# Designing a minibinder against a PAS domain-containing protein

The target is a PAS domain-containing protein from Hyphomicrobiales; the sequence used may be one domain of it.

Target sequence: MSRPALDDLIAGVDLRDSALALIDYNAMARRLTLRFAPADPAAGQIVTLIFDSVVGLHCEPQDSLRALEPSEGATIDRLDARRRKTGETEMTLVYLRGKSRTPCVVSFSAQEGRWLG

Starting binder, 68 residues: DEEQIFMIRERIKAYVRMIERLIERVRASGDSEEALRLIEEIREAAREKRKAVRRLARVIEEARRRRQ

Predicted starting complex, target first:
């Protein structure tokens, strides 16, 4: 089975209010990893989303990829995918960080993505 | 430049969504202590949103000047 298009991979998935447990960028591998727990405690399962061939990574604030401390209580506001005509998918992640719930924006292009569960 | 402008706009939109959800919680609140706490959270988020709006305006103006 060929890998699904990245925008199809997250189509119909509402991650809002999911607890963001890990945001990790490995520059050598050009891989961004998100780990989160669903907002609905009945779902109960930590899920991992991996993006490969990441380019054009931008953050606002600049330190939005700083490792998350367990006490920060980070939550996802939204994750969007837009397919560009050139074939890559432009991703925008917005998450709320810390007690003040500071919005953090991470923008990047990726060729591939996959769920690990 | 245009990437920075996009990202600051996304932060402002996130503050707007946050404030809207807090207002809904105030309306649903049956507890005056919780309502007062939520109102203070709204005020703080609004203050932070205004800072972001001012920063956006400055970045746009700086970008305009560089193109002349």
């Amino acid at each position: 089975m060929s890998r699904p298009a990245l925008d199809d991979l997250i189509a119909g998935v509402d991650l809002r209010d999911s607890a963001l447990a890990l945001i990790d960028y490995n520059a050598m591998a050009r891989r961004l990893t998100l780990r989160f727990a669903p907002a609905d405690p009945a779902a109960g399962q930590i899920v991992t989303l991996i993006f490969d061939s990441v380019v054009g990574l931008h953050c606002e604030p600049q330190d939005s990829l700083r490792a998350l401390e367990p006490s920060e209580g980070a939550t996802i506001d939204r994750l969007d995918a837009r397919r560009r005509k050139t074939g890559e998918t432009e991703m925008t992640l917005v998450y709320l960080r810390g007690k003040s719930r500071t919005p953090c924006v991470v923008s990047f292009s990726a060729q591939e993505g996959r769920w690990l569960g | 430049d245009e990437e920075q402008i996009f990202m600051i706009r996304e932060r402002i939109k996130a503050y707007v969504r946050m404030i809207e959800r807090l207002i809904e919680r105030v309306r649903a609140s049956g507890d005056s202590e919780e309502a007062l706490r939520l109102i203070e959270e709204i005020r703080e988020a609004a203050r932070e949103k205004r800072k972001a709006v001012r920063r956006l305006a400055r970045v746009i103006e700086e970008a305009r000047r560089r193109r002349q």

The site is mostly strand surface, including target H58–E60, D77, R78, T92, L96, P103, V105 and S107, with loops supplying R16, D17, P61 and R101. The binder meets it mainly with its first helix, while its second contributes R55.

All structures and binding outcomes here are computed predictions, with no laboratory measurement behind them. Each design makes swaps in the best design so far, initially the starting binder, and is compared with it.

## 1. F6T/M7L/I8N

F6T/M7L/I8N is a much poorer predicted binder, with no reliable placement on the target. Originally, binder F6 rests on target T92, M7 spans target H58, C59, E60, V105 and S107, and I8 meets target E60. Shorter or polar replacements probably cover this surface less well, though their effects cannot be separated.

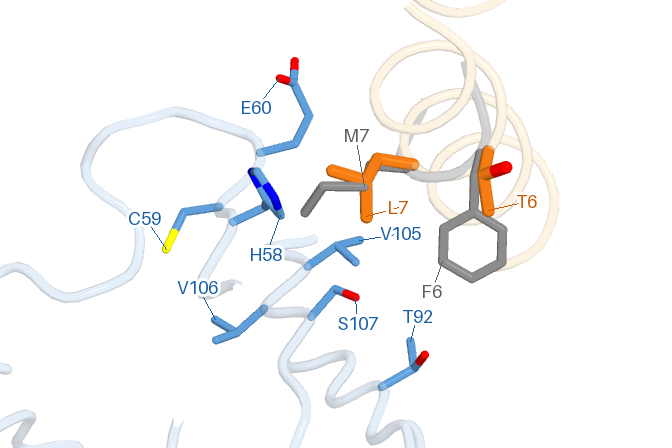
M7L and F6T near target H58, V105 and T92, overlaid on the earlier pose, with old side chains gray, new ones orange and target residues blue. These views use one predicted model apiece and draw its polar contacts as dashes; the text goes by what most predictions agree on, which may be fewer bonds.

## 2. E10N/R17K/R21K

E10N/R17K/R21K also gives a far poorer predicted binder that cannot be confidently positioned. Binder E10, R17 and R21 originally form salt bridges with target R78, D77 and D17, respectively. Asparagine removes a charge, while lysine keeps one but changes its reach and geometry; either could matter.

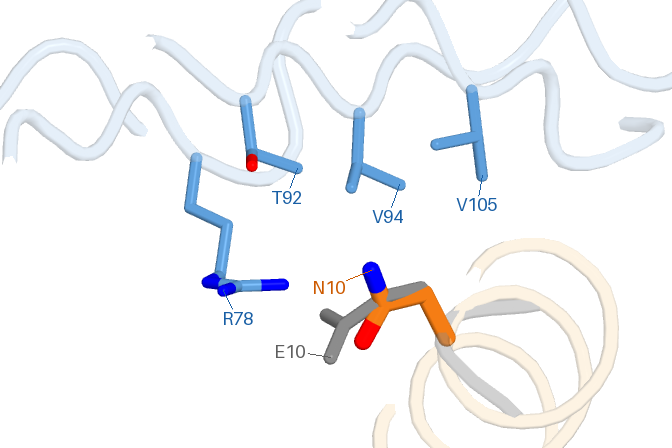
E10N near target R78 and V105, overlaid on the earlier pose.

## 3. Y15F

Y15F leaves predicted binding about the same. Phenylalanine lies against target P103 just as tyrosine does, suggesting that the hydroxyl is dispensable. The starting binder stays.

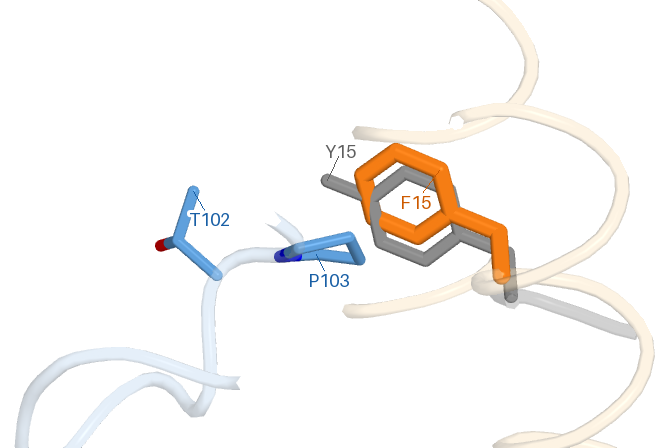
Y15F beside target T102 and P103.

## 4. Y15Q/R17A/R55N

With Y15Q/R17A/R55N, the design is a much poorer predicted binder and has no dependable pose. The swaps remove the ring against target P103 and the arginines paired with target D77 and E60. Any of these losses could contribute.

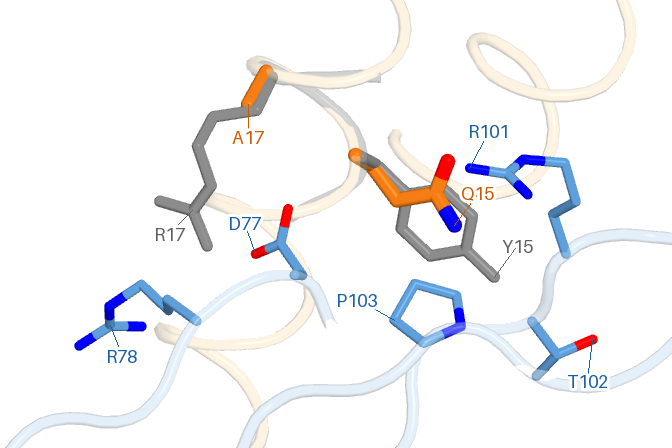
R17A and Y15Q near target D77 and P103, overlaid on the earlier pose.

## 5. E3Y

E3Y makes little difference to predicted binding and is not kept. Tyrosine preserves the contact with target H58 but loses glutamate's hydrogen bond to target S107, so that bond appears unnecessary.

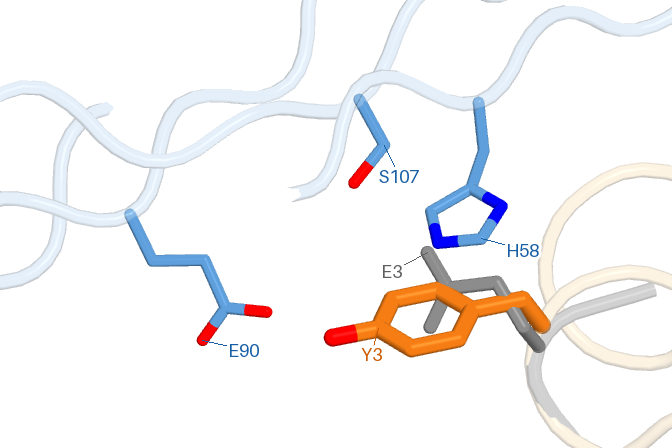
E3Y near target H58 and S107.

## 6. F6L

F6L alone yields a far poorer predicted binder, whose placement is uncertain. Leucine is still hydrophobic, so the contact with target T92 may depend on phenylalanine's longer reach or flat face.

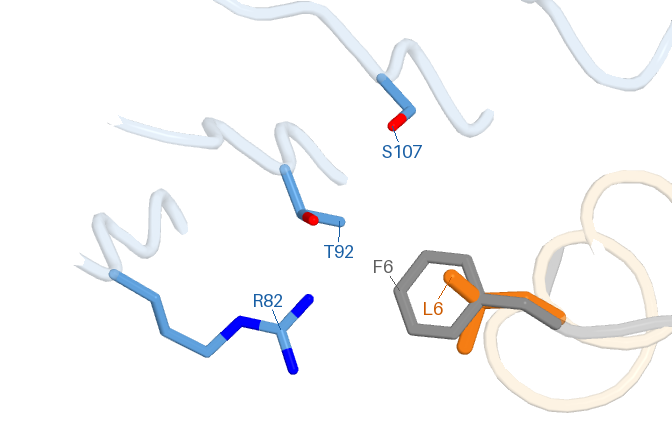
F6L near target T92, overlaid on the earlier pose.

## 7. E3I

E3I is a better predicted binder and becomes the best design so far. Like tyrosine, isoleucine touches target H58 and gives up the hydrogen bond to target S107. A compact nonpolar group may fit better here, but the contacts do not explain its advantage.

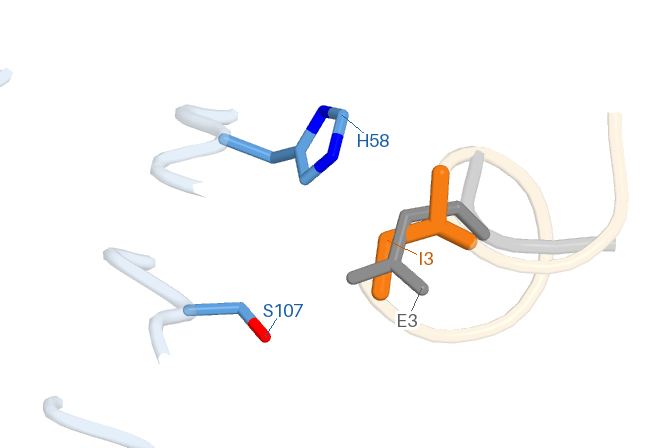
E3I beside target H58 and S107.

## 8. Q4L/R11M/M18Y

Predicted binding is roughly unchanged by Q4L/R11M/M18Y, which is not carried forward. Binder L4 sits against target E60, which glutamine only grazed, and Y18 keeps methionine's contacts with target L96 and R101. Binder M11 still meets target E60 and P103, but loses arginine's contact with P61 and hydrogen bond to the P103 backbone. Gains and losses may cancel.

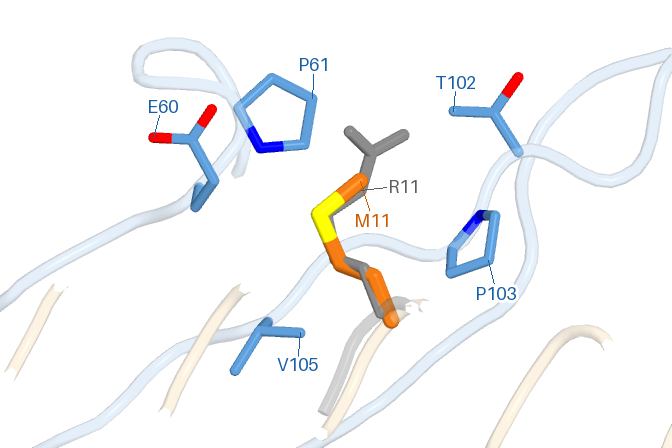
R11M near target E60, P61 and P103.

## 9. E10D/A14S/M18Q

E10D/A14S/M18Q produces a much poorer predicted binder in a different pose. None of the new residues holds a steady contact, whereas their predecessors reached target R78, V105, P103, L96 and R101. A shorter acid and more polar side chains plausibly suit this partly nonpolar surface badly.

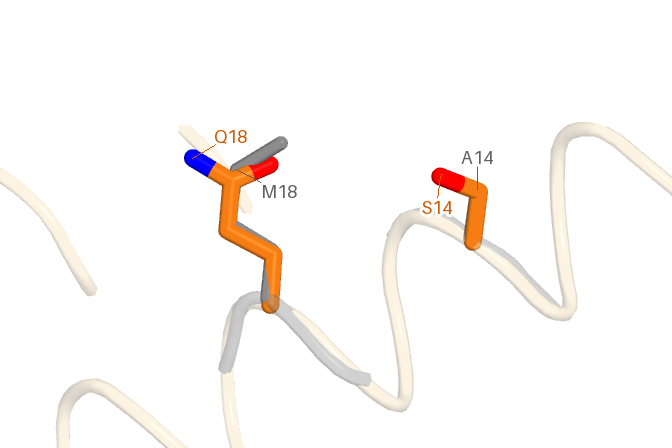
M18Q and A14S, with the old binder overlaid on the new pose and no target residue close enough to draw.

## 10. A14W

A14W is a far poorer predicted binder. Tryptophan keeps alanine's contact with target P103 and reaches target L96, but binder M18 loses target L96 and R101, and binder E10 loses target V105. The large ring probably crowds out its neighbours' interactions.

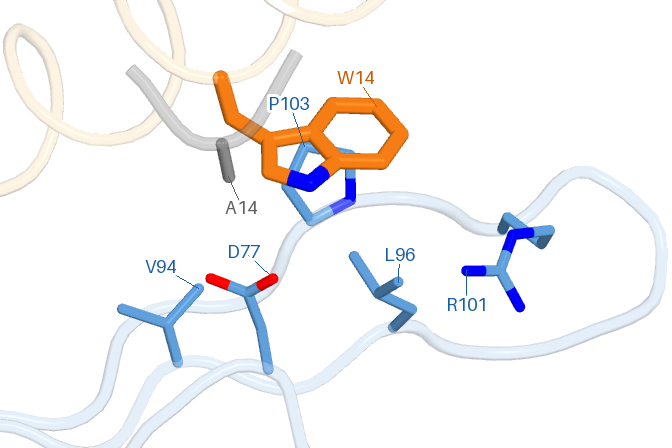
A14W among target V94, L96 and P103.

## 11. F6M/R11H/R21N

F6M/R11H/R21N makes for a much poorer predicted binder. Binder M6 leaves target T92 and only brushes S107, while N21 loses the salt bridge to target D17. Binder H11 hydrogen-bonds to the target backbone at E60 instead of P103. The change at position 6 echoes F6L, but is not isolated here.

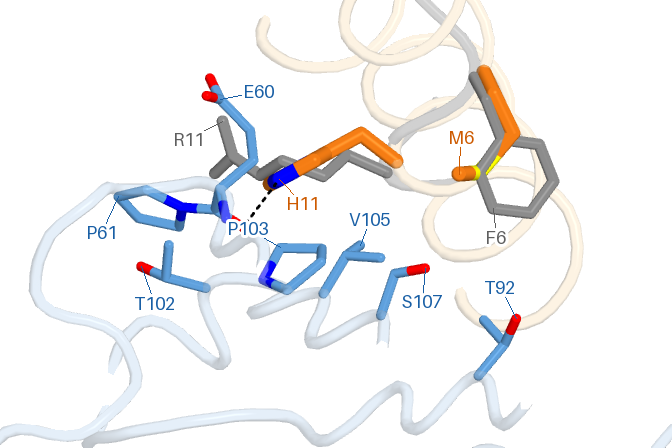
R11H and F6M near target E60, P103, T92 and S107.

## 12. Y15Q

On its own, Y15Q gives a far poorer predicted binder with no trustworthy pose. Since phenylalanine is tolerated here, the likely requirement is a ring against target P103. Aromatic faces stack well on proline, and flexible, polar glutamine offers no equivalent.

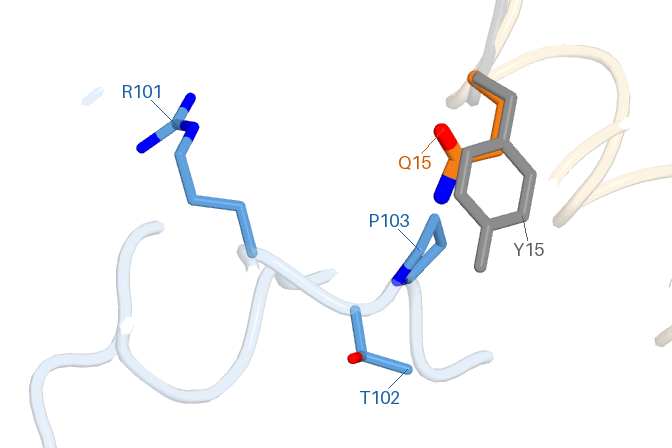
Y15Q near target P103, overlaid on the earlier pose.

## 13. Q4L/M18Y/R55Q

Q4L/M18Y/R55Q is a better predicted binder, and all three swaps join E3I in the best design so far. Binder L4 makes fuller contact with target E60, Y18 keeps target R101 but leaves L96, and Q55 replaces the salt bridge to target E60 with a hydrogen bond. Design 8 shares the first two swaps, so keeping R11, adding Q55 or both may account for the difference.

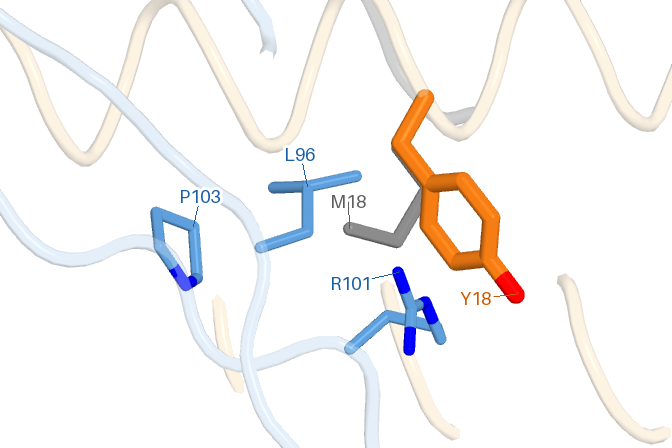
M18Y near target L96, R101 and P103.

## 14. M7F

M7F results in a much poorer predicted binder. Phenylalanine touches the same target residues as methionine, yet binder I3 loses target H58, and binder L4 and I8 lose target E60. The rigid ring may prop this end of the helix away from the target.

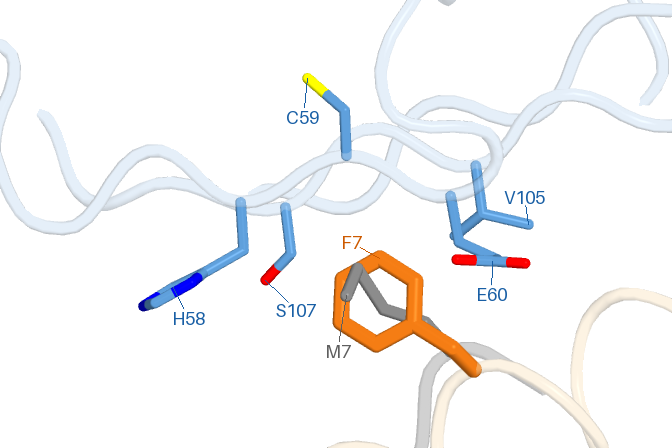
M7F against target H58, C59, E60, V105 and S107.

## 15. Q55H

Q55H is about as good a predicted binder, and glutamine stays. Histidine only skims target E60, suggesting that glutamine's hydrogen bond contributes little.

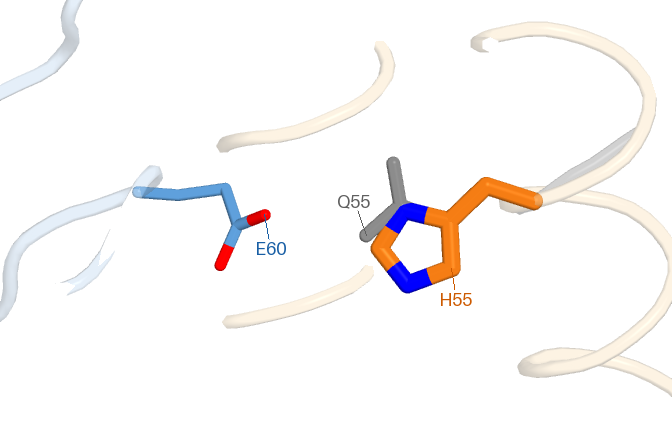
Q55H near target E60.

## 16. F6L/M7D/Q55R

F6L/M7D/Q55R is a far poorer predicted binder and cannot be placed with confidence. It repeats F6L, already costly alone, and restores the original arginine at 55. Aspartate also puts a short, charged group where methionine covered target V105 and E60, probably another mismatch.

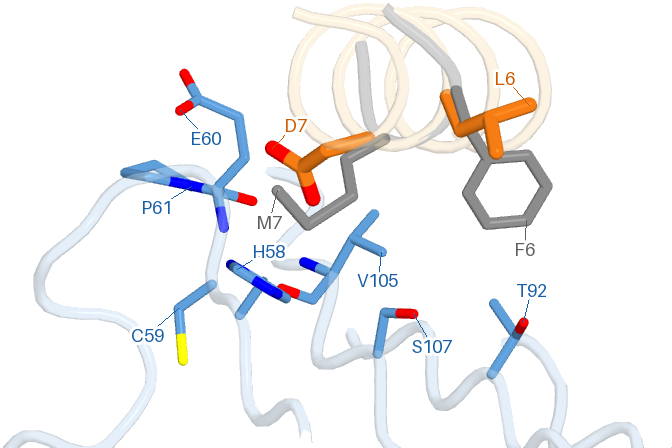
M7D and F6L near target E60, V105 and T92, overlaid on the earlier pose.

## 17. R17A/Y18F/R21D

R17A/Y18F/R21D comes out as a much poorer predicted binder. Binder F18 keeps the contact with target R101, but A17 and D21 make no lasting contacts. Losing the salt bridges to target D77 and D17 is the likeliest cause, even though the arginines also sat near positively charged target R78 and R16.

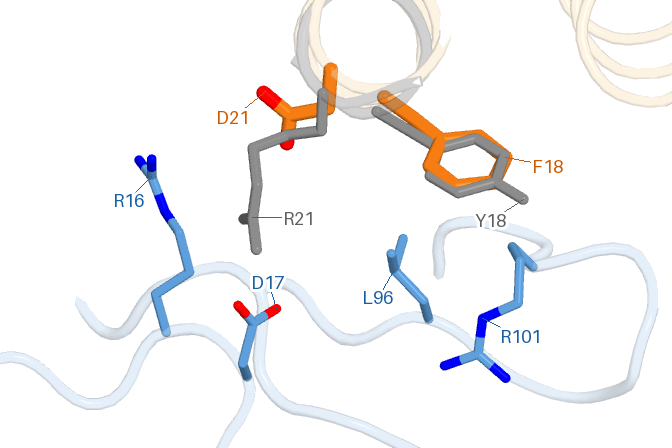
Y18F and R21D near target R101, R16 and D17.

## What this target wants

The best design overall is design 13, carrying E3I/Q4L/M18Y/R55Q. It is a better predicted binder than the start, with a confidently modelled interface.

Final sequence: DEILIFMIRERIKAYVRYIERLIERVRASGDSEEALRLIEEIREAAREKRKAVRQLARVIEEARRRRQ

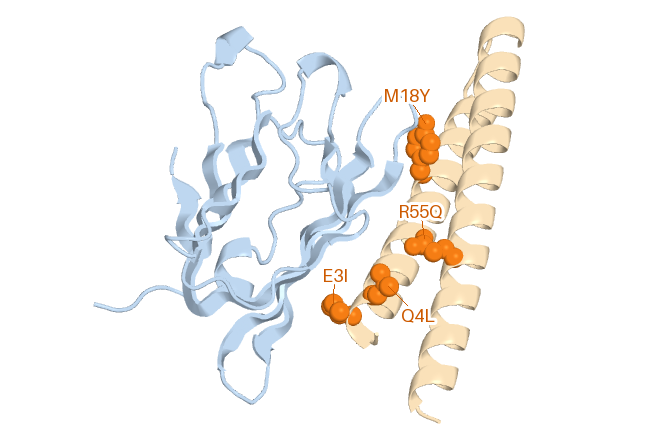
The final complex, with the target pale blue, the binder pale orange and side chains that differ from the start as orange spheres.

The predictions favor a closely fitted first helix. Single swaps support phenylalanine at binder position 6 against target T92, flexible methionine at 7 across the strands, and small alanine at 14 and an aromatic ring at 15 against target P103. At 3, isoleucine is preferred beside target H58.

The predictions also favor keeping binder E10, R17 and R21 paired with target R78, D77 and D17, and R11 by the target P103 backbone, though this evidence comes only from combined swaps. Binder L4, Y18 and Q55 help as a set, and histidine also serves at 55.

The changes to avoid, by these predictions, are extra bulk at 7 or 14, loss of the ring at 6 or 15, and probably removal of the salt bridges along the first helix.